# Minibinder design against a bacterial helix-turn-helix protein

The target was a helix-turn-helix domain-containing protein from Bacteria.

Target sequence: MATKHLNQIDLAARWNISHRTLERWRWTGEGPRFVKLGGRVVYRLEDVEEYEREQIRASTADIPTKPAA

Starting binder sequence: SEEEYEEAYERLRRIQREFYREIKKEIGKNARYYLSLISDDASEEKIKKFKNFLRNFGDKKYGEGFLDEEELEFFKEELKEFLEEEIRKRQ

Modelled complex:
Amino acid sequence: MATKHLNQIDLAARWNISHRTLERWRWTGEGPRFVKLGGRVVYRLEDVEEYEREQIRASTADIPTKPAA
Amino acid sequence: SEEEYEEAYERLRRIQREFYREIKKEIGKNARYYLSLISDDASEEKIKKFKNFLRNFGDKKYGEGFLDEEELEFFKEELKEFLEEEIRKRQ
Repeated sequence: MATKHLNQIDLAARWNISHRTLERWRWTGEGPRFVKLGGRVVYRLEDVEEYEREQIRASTADIPTKPAA
Repeated sequence: SEEEYEEAYERLRRIQREFYREIKKEIGKNARYYLSLISDDASEEKIKKFKNFLRNFGDKKYGEGFLDEEELEFFKEELKEFLEEEIRKRQ
């Protein structure tokens, strides 16, 4: 079975963020897992999707409850 | 195994975070000097000096070729922003 991959450009477009943001995240330890193949950064789709699921769970847990007033 | 894969990736992530933290700490000790090498007015020779510094810093800690050319260009811009901020805070 072929594993689907995204390069940095594909992922930046998917999330509507800059390449620089993705590169910063790799060095700060944020963002999805990645691999380097011959000096090129590649993201496995399953890792991207896992990160997306984790961010959704974190976002709903952090959403402020509206005050009743 | 999945466990071995996970451990290897976590080790990589730790090294990358450590490098990011350590390089900022090192250049922050002499922020005006390092910023002078990569400011908007910096000569190509000064920029090359800064990139050589970054390369050697990574090579010494993590092995030859730790940073490739694309990463050196990224850090030149990233660390310029950091250094500008550091100097502004100290005014």

All structures and binding changes described here were predicted computationally, not observed in experiments.

## 1. R13→H/E71→W/E78→W

R13→H/E71→W/E78→W was predicted to be deleterious relative to the parent, here the starting binder. It shortened a basic side chain in helix 1 and replaced two helix 4 acids with bulky rings. Neither binder could be placed reliably on the target, so contacts offered no explanation.

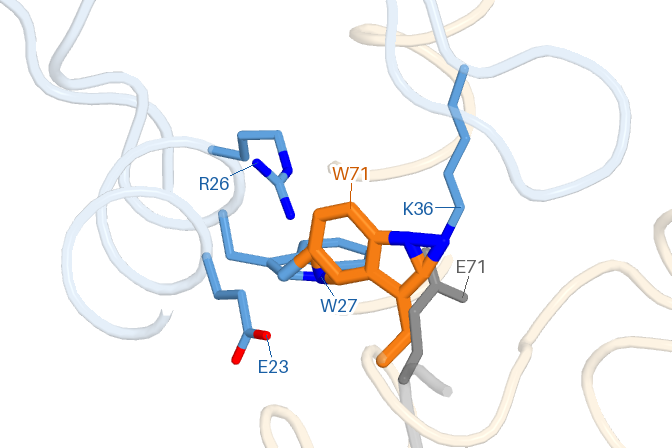
Binder E71→W with target E23, R26, W27 and K36, showing the old side chain in gray, the new in orange and target residues in blue. These views use one predicted model apiece and draw its polar contacts as dashes; the text goes by what most predictions agree on, which may be fewer bonds.

## 2. F66→N/E77→D

F66→N/E77→D gave a predicted loss. An aromatic loop residue became small and polar, and a helix 4 acid was shortened. Lost hydrophobic packing was a possible cause, but the binding geometry remained uncertain.

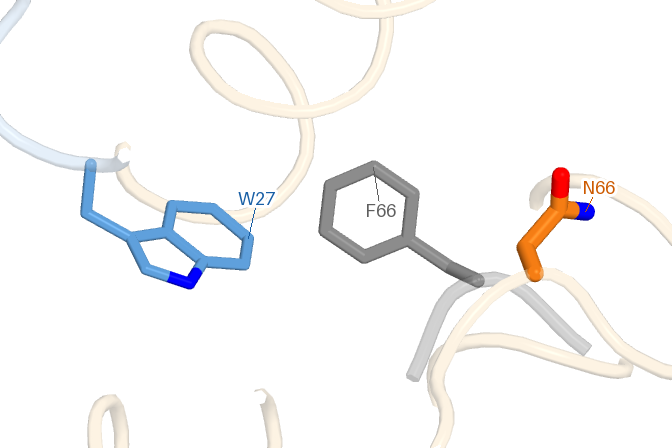
Binder F66→N with target W27.

## 3. E6→Q/R17→L/F75→Y

A loss was also predicted for E6→Q/R17→L/F75→Y. The mutations removed two charges from helix 1 and added a hydroxyl to a helix 4 ring. Without a dependable model of the complex, their roles could not be traced.

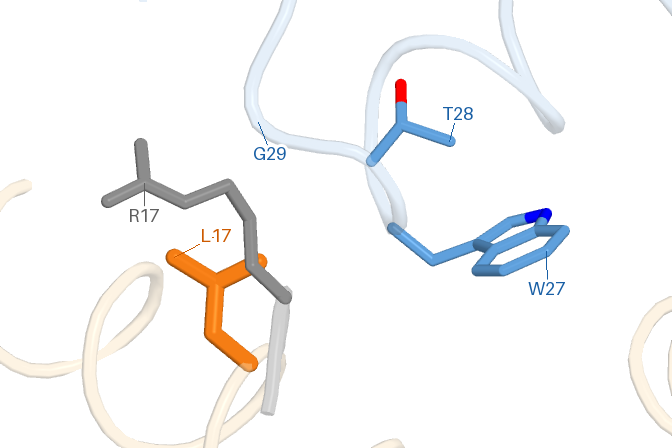
Binder R17→L with target W27, T28 and G29.

## 4. L12→E/Q16→P/D59→E

L12→E/Q16→P/D59→E was predicted to be deleterious. The helix 3 mutation at position 59 was conservative, whereas helix 1 received a proline and a charge in place of leucine. Either might have destabilized that helix, though no trustworthy interface emerged.

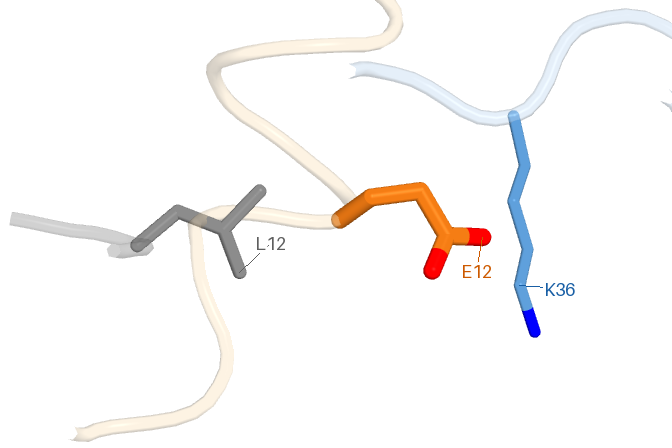
Binder L12→E with target K36, the parent superimposed on the variant's pose.

## 5. Y9→F/E71→V/E78→D

The prediction for Y9→F/E71→V/E78→D was a loss. Helix 1 gave up a hydroxyl, while helix 4 took valine and aspartate, both poorer helix formers than glutamate. How the variant met the target was unresolved.

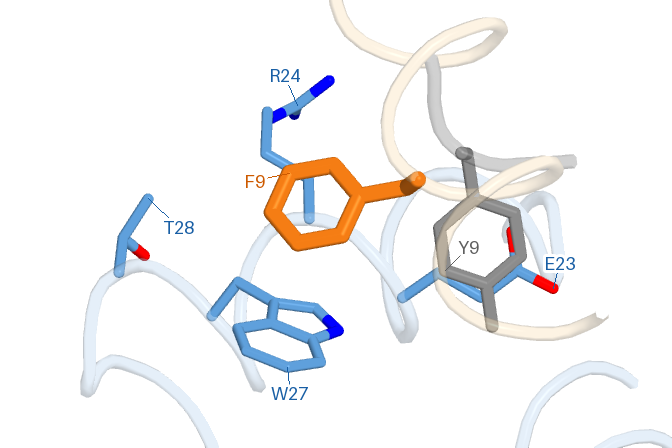
Binder Y9→F with target E23, R24, W27 and T28, the parent overlaid on the variant's pose.

## 6. Y9→E/R13→W/L67→G

Y9→E/R13→W/L67→G brought a predicted loss. It rearranged charge and aromatic bulk along helix 1 and removed a hydrophobic loop side chain. Glycine may have loosened the loop, but there were no reliable contacts to compare.

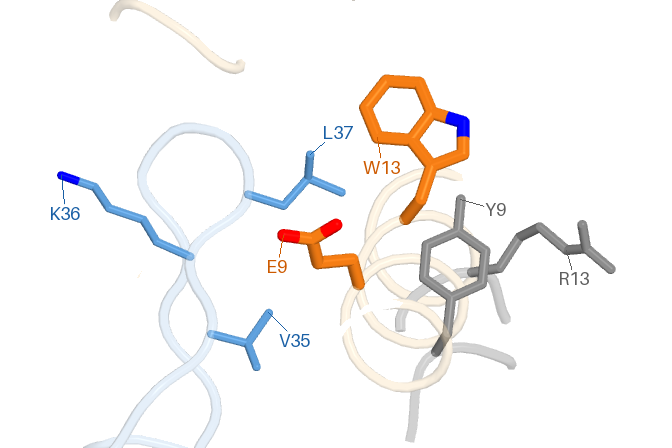
Binder Y9→E/R13→W with target V35, K36 and L37, the parent superimposed on the variant's pose.

## 7. E6→D/R17→F/F74→M

E6→D/R17→F/F74→M was predicted to be deleterious. In helix 1 an acid was shortened and an arginine became aromatic, while helix 4 traded a ring for flexible methionine. The binder's placement stayed uncertain, leaving the cause open.

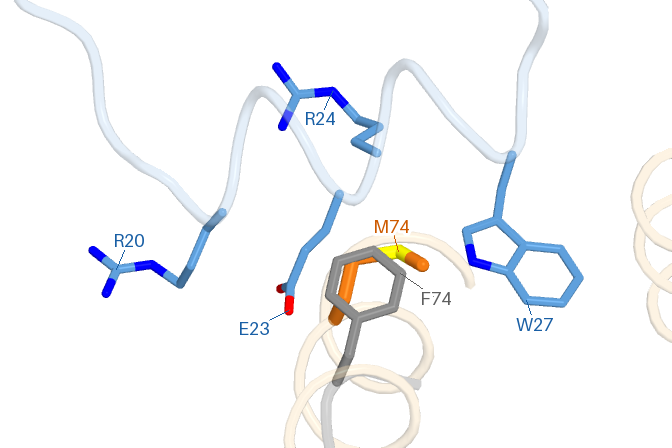
Binder F74→M with target R20, E23, R24 and W27.

## 8. Y9→K/L12→F/Q16→Y

A predicted loss followed Y9→K/L12→F/Q16→Y. These mutations put a positive charge and two rings on successive turns of helix 1, reshaping one face without producing a well-defined complex.

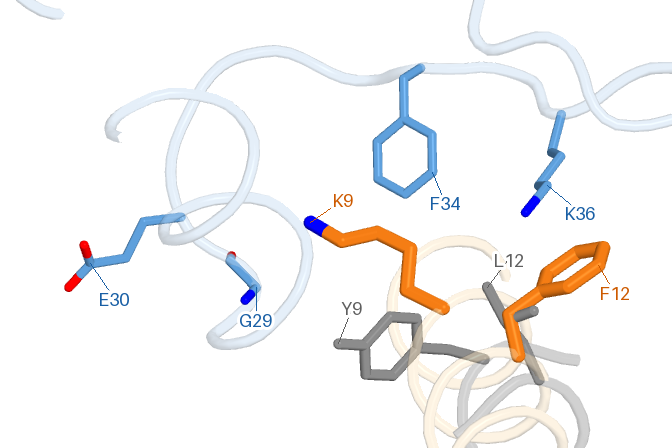
Binder Y9→K/L12→F with target G29, E30, F34 and K36, the parent overlaid on the variant's pose.

## 9. E6→D/E78→D

E6→D/E78→D was predicted to be neutral, and the starting binder remained the parent. The acids, in helices 1 and 4, were shortened but kept their charge, and the interface was still undefined. This tolerance hinted that the accompanying mutations had caused the losses in variants 5 and 7.

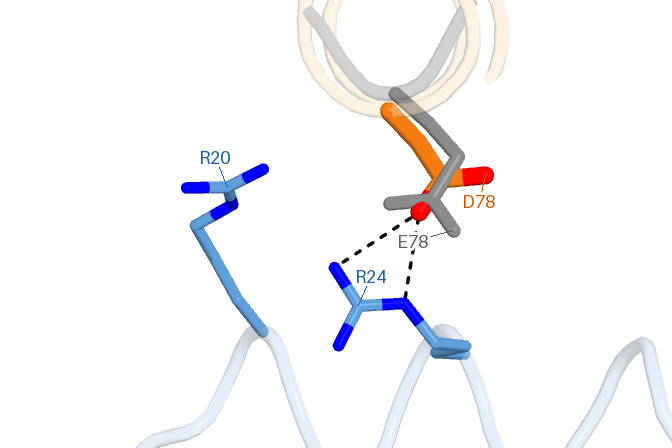
Binder E78→D with target R20 and R24.

## 10. Y5→R/Q16→N/E77→K

Y5→R/Q16→N/E77→K gave a large predicted gain and became the parent. The binder now took a defined position on the target. In helix 1, N16 hydrogen-bonded to the backbone of target R26 and rested against target W27. In helix 4, K77 made a backbone-mediated hydrogen bond with target R20.

Binder R5, early in helix 1, lay near target R33 and R44, where like charges would be expected to repel. The short amide of N16 plausibly suited a close approach to the target backbone, but no mutation could be credited individually.

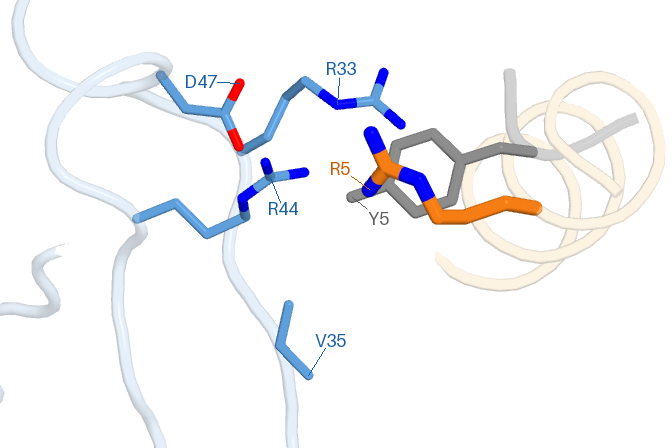
Binder Y5→R with target R33, V35, R44 and D47.

## 11. R5→Y/A8→E

R5→Y/A8→E was predicted to be beneficial, and both helix 1 mutations were carried forward into the new parent. Where R5 had faced positive charges, the restored tyrosine packed against target V35 and R44 and hydrogen-bonded to target R44 and D47. Binder position 8 made no persistent contact as either alanine or glutamate.

Elsewhere, binder E2 gained a salt bridge to target R44, although it also approached the like charge of target E46, as binder E71 did with target E23. Replacing repulsion with packing and hydrogen bonds at position 5 was the likeliest explanation, but a contribution from E8 could not be excluded.

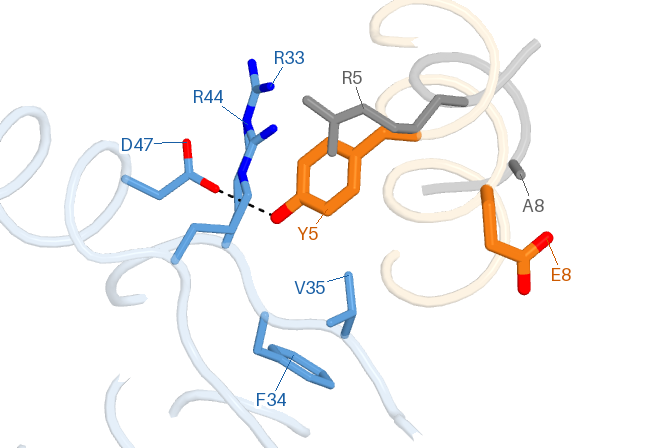
Binder R5→Y/A8→E with target R33, F34, V35, R44 and D47.

## 12. I27→V/E70→D/E81→D

Essentially no change was predicted for I27→V/E70→D/E81→D, so the parent was kept. Binder position 27, in helix 1, had no lasting target contact in either form. In helix 4, E70 had only grazed target Q8 and E23, and D70 no longer held those contacts. D81 preserved the salt bridge that E81 had made with target R20, suggesting that this pairing tolerated a shorter acid.

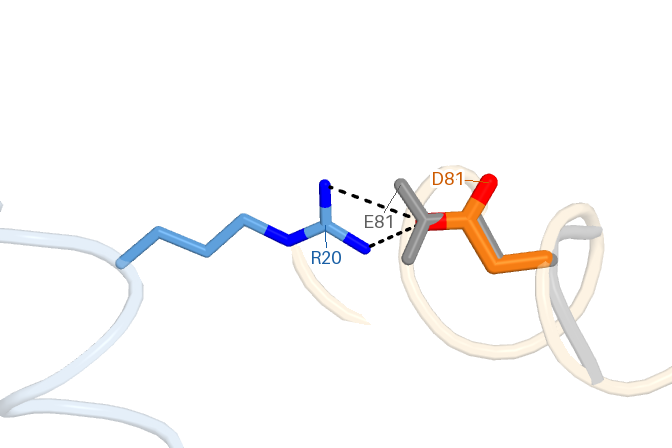
Binder E81→D with target R20.

## 13. Y9→F/F75→L/K77→E

Y9→F/F75→L/K77→E was predicted to be deleterious and was not retained. Like their predecessors, F9 in helix 1 lay against target R33 and F34, and L75 in helix 4 against target W27. E77 only brushed target R20, without the hydrogen bond seen with K77.

Unmutated residues also lost contacts: binder R17 gave up its hydrogen bonds to the backbone of target W27 and T28, and binder E78 its packing against target R24. The smaller leucine might have altered how the binder sat around target W27, but the three effects were not separable.

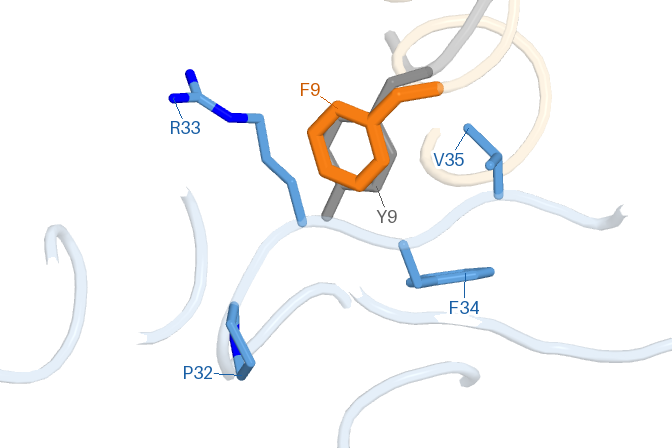
Binder Y9→F with target P32, R33, F34 and V35.

## 14. N16→P/E70→D

N16→P/E70→D produced a large predicted loss. The binder could no longer be placed with confidence, whereas the parent's N16 had engaged the backbone of target R26 and packed against target W27. Because the peripheral E70→D had been tolerated in variant 12, proline was the probable cause. It has no side-chain hydrogen-bond donor and would be expected to distort helix 1.

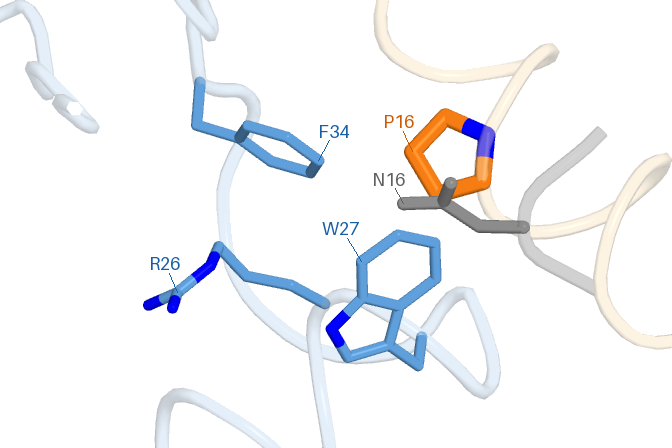
Binder N16→P with target R26, W27 and F34.

## 15. E70→Y/F74→L

E70→Y/F74→L was predicted to be strongly deleterious. Both mutations lay in helix 4, and together they left no well-defined complex. In the parent, F74 had nestled against target R20, E23, R24 and W27, while E70 made only glancing contact. Leucine may have covered this helical surface less well than a broad ring, although the added bulk of Y70 could also have interfered.

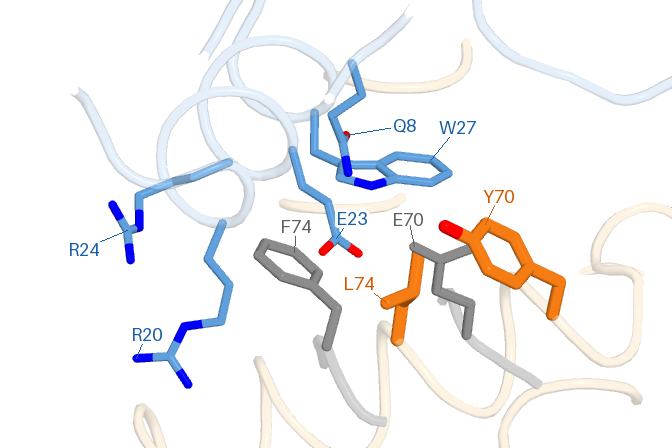
Binder E70→Y/F74→L with target Q8, R20, E23, R24 and W27.

## 16. N16→R/E71→D/K77→E

A loss was predicted for N16→R/E71→D/K77→E, leaving the parent unchanged. Binder R16 kept the hydrogen bond to the target R26 backbone and the packing against target W27, and also reached target F34, but it brought positive charge close to target R26. In helix 4, D71 retained the contacts of E71, including a salt bridge to target K36, and E77 kept the backbone-mediated bond with target R20.

Binder D68 gained a salt bridge to target K36. However, binder Y5 lost its hydrogen bond to target R44, binder L12 its packing against target F34, and binder R17 its bond to the target T28 backbone. Repulsion or crowding at position 16 may have shifted helix 1, though that mutation was not tested alone.

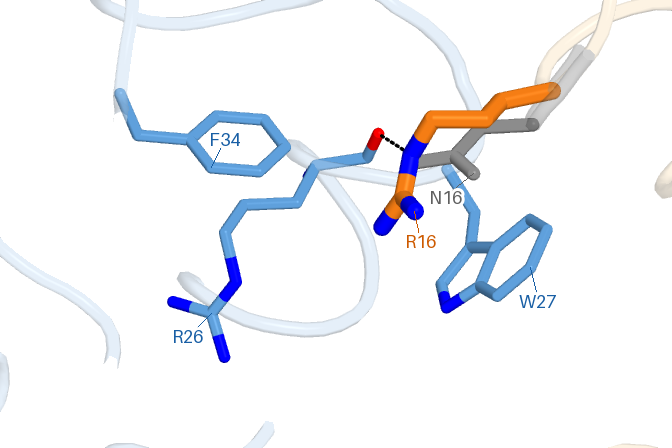
Binder N16→R with target R26, W27 and F34.

## 17. K77→E/E78→W

K77→E/E78→W was predicted to be neutral and was not carried forward. In helix 4, E78 had formed salt bridges with target R20 and R24. W78 gave these up and extended its packing from target R24 to W27 and T28, while E77 only skimmed target R20.

Binder E81 switched its salt bridge from target R20 to R24, binder F74 lost its packing against target R20, and binder Y5 lost its hydrogen bond to target D47. The broader aromatic contact may have offset these losses.

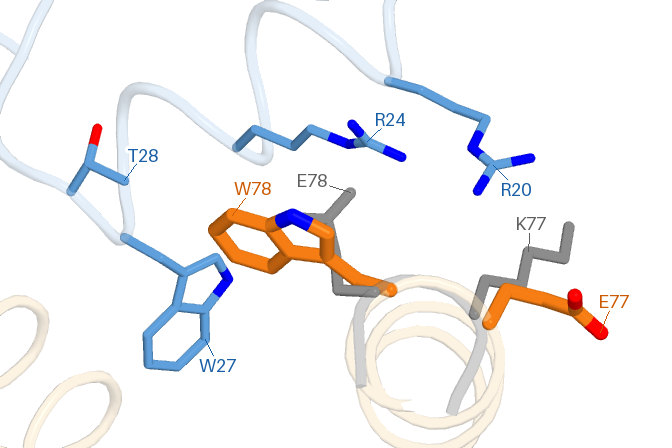
Binder K77→E/E78→W with target R20, R24, W27 and T28.

## The resulting binder

Variant 11 was the best overall, with a large predicted gain over the start and a confidently modelled interface. Its net mutations were A8→E/Q16→N/E77→K. N16 was the most plausible driver, since E8 made no stable contact and K77 was reverted without net loss in variant 17, but no variant isolated it.

Final binder sequence: SEEEYEEEYERLRRINREFYREIKKEIGKNARYYLSLISDDASEEKIKKFKNFLRNFGDKKYGEGFLDEEELEFFKKELKEFLEEEIRKRQ

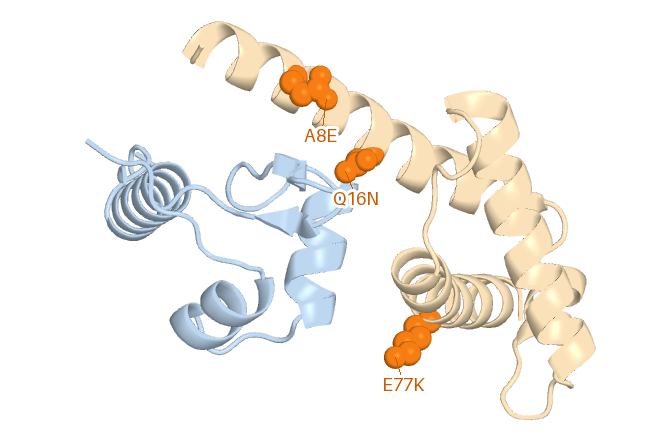
The final complex, with the target in pale blue, the binder in pale orange and side chains that differ from the start as orange spheres.

## What the predictions favored

The predictions favored a hydrophobic pocket around target W27, built from binder F19, Y20, F66, L67, F74 and F75. Beside it, they favored a compact, neutral hydrogen-bond donor at binder position 16, with R13 and R17 also bonding to the target backbone from R26 to G29. Binder Y5, Y9 and L12 supplied aromatic and aliphatic packing over target R33 to V35.

Acids complemented the target's basic residues: binder E2, E6 and E71 paired with target R44, R33 and K36, respectively, and binder E78 and E81 engaged the target R20 and R24 patch. Aspartate appeared tolerable at binder positions 70 and 81, as did tryptophan at 78 alongside E77.

Although every variant combined mutations, the predictions argued against proline at binder position 16, against replacing the ring of F74 with leucine, and against arginine at positions 5 and 16, where the target already presented arginines of its own.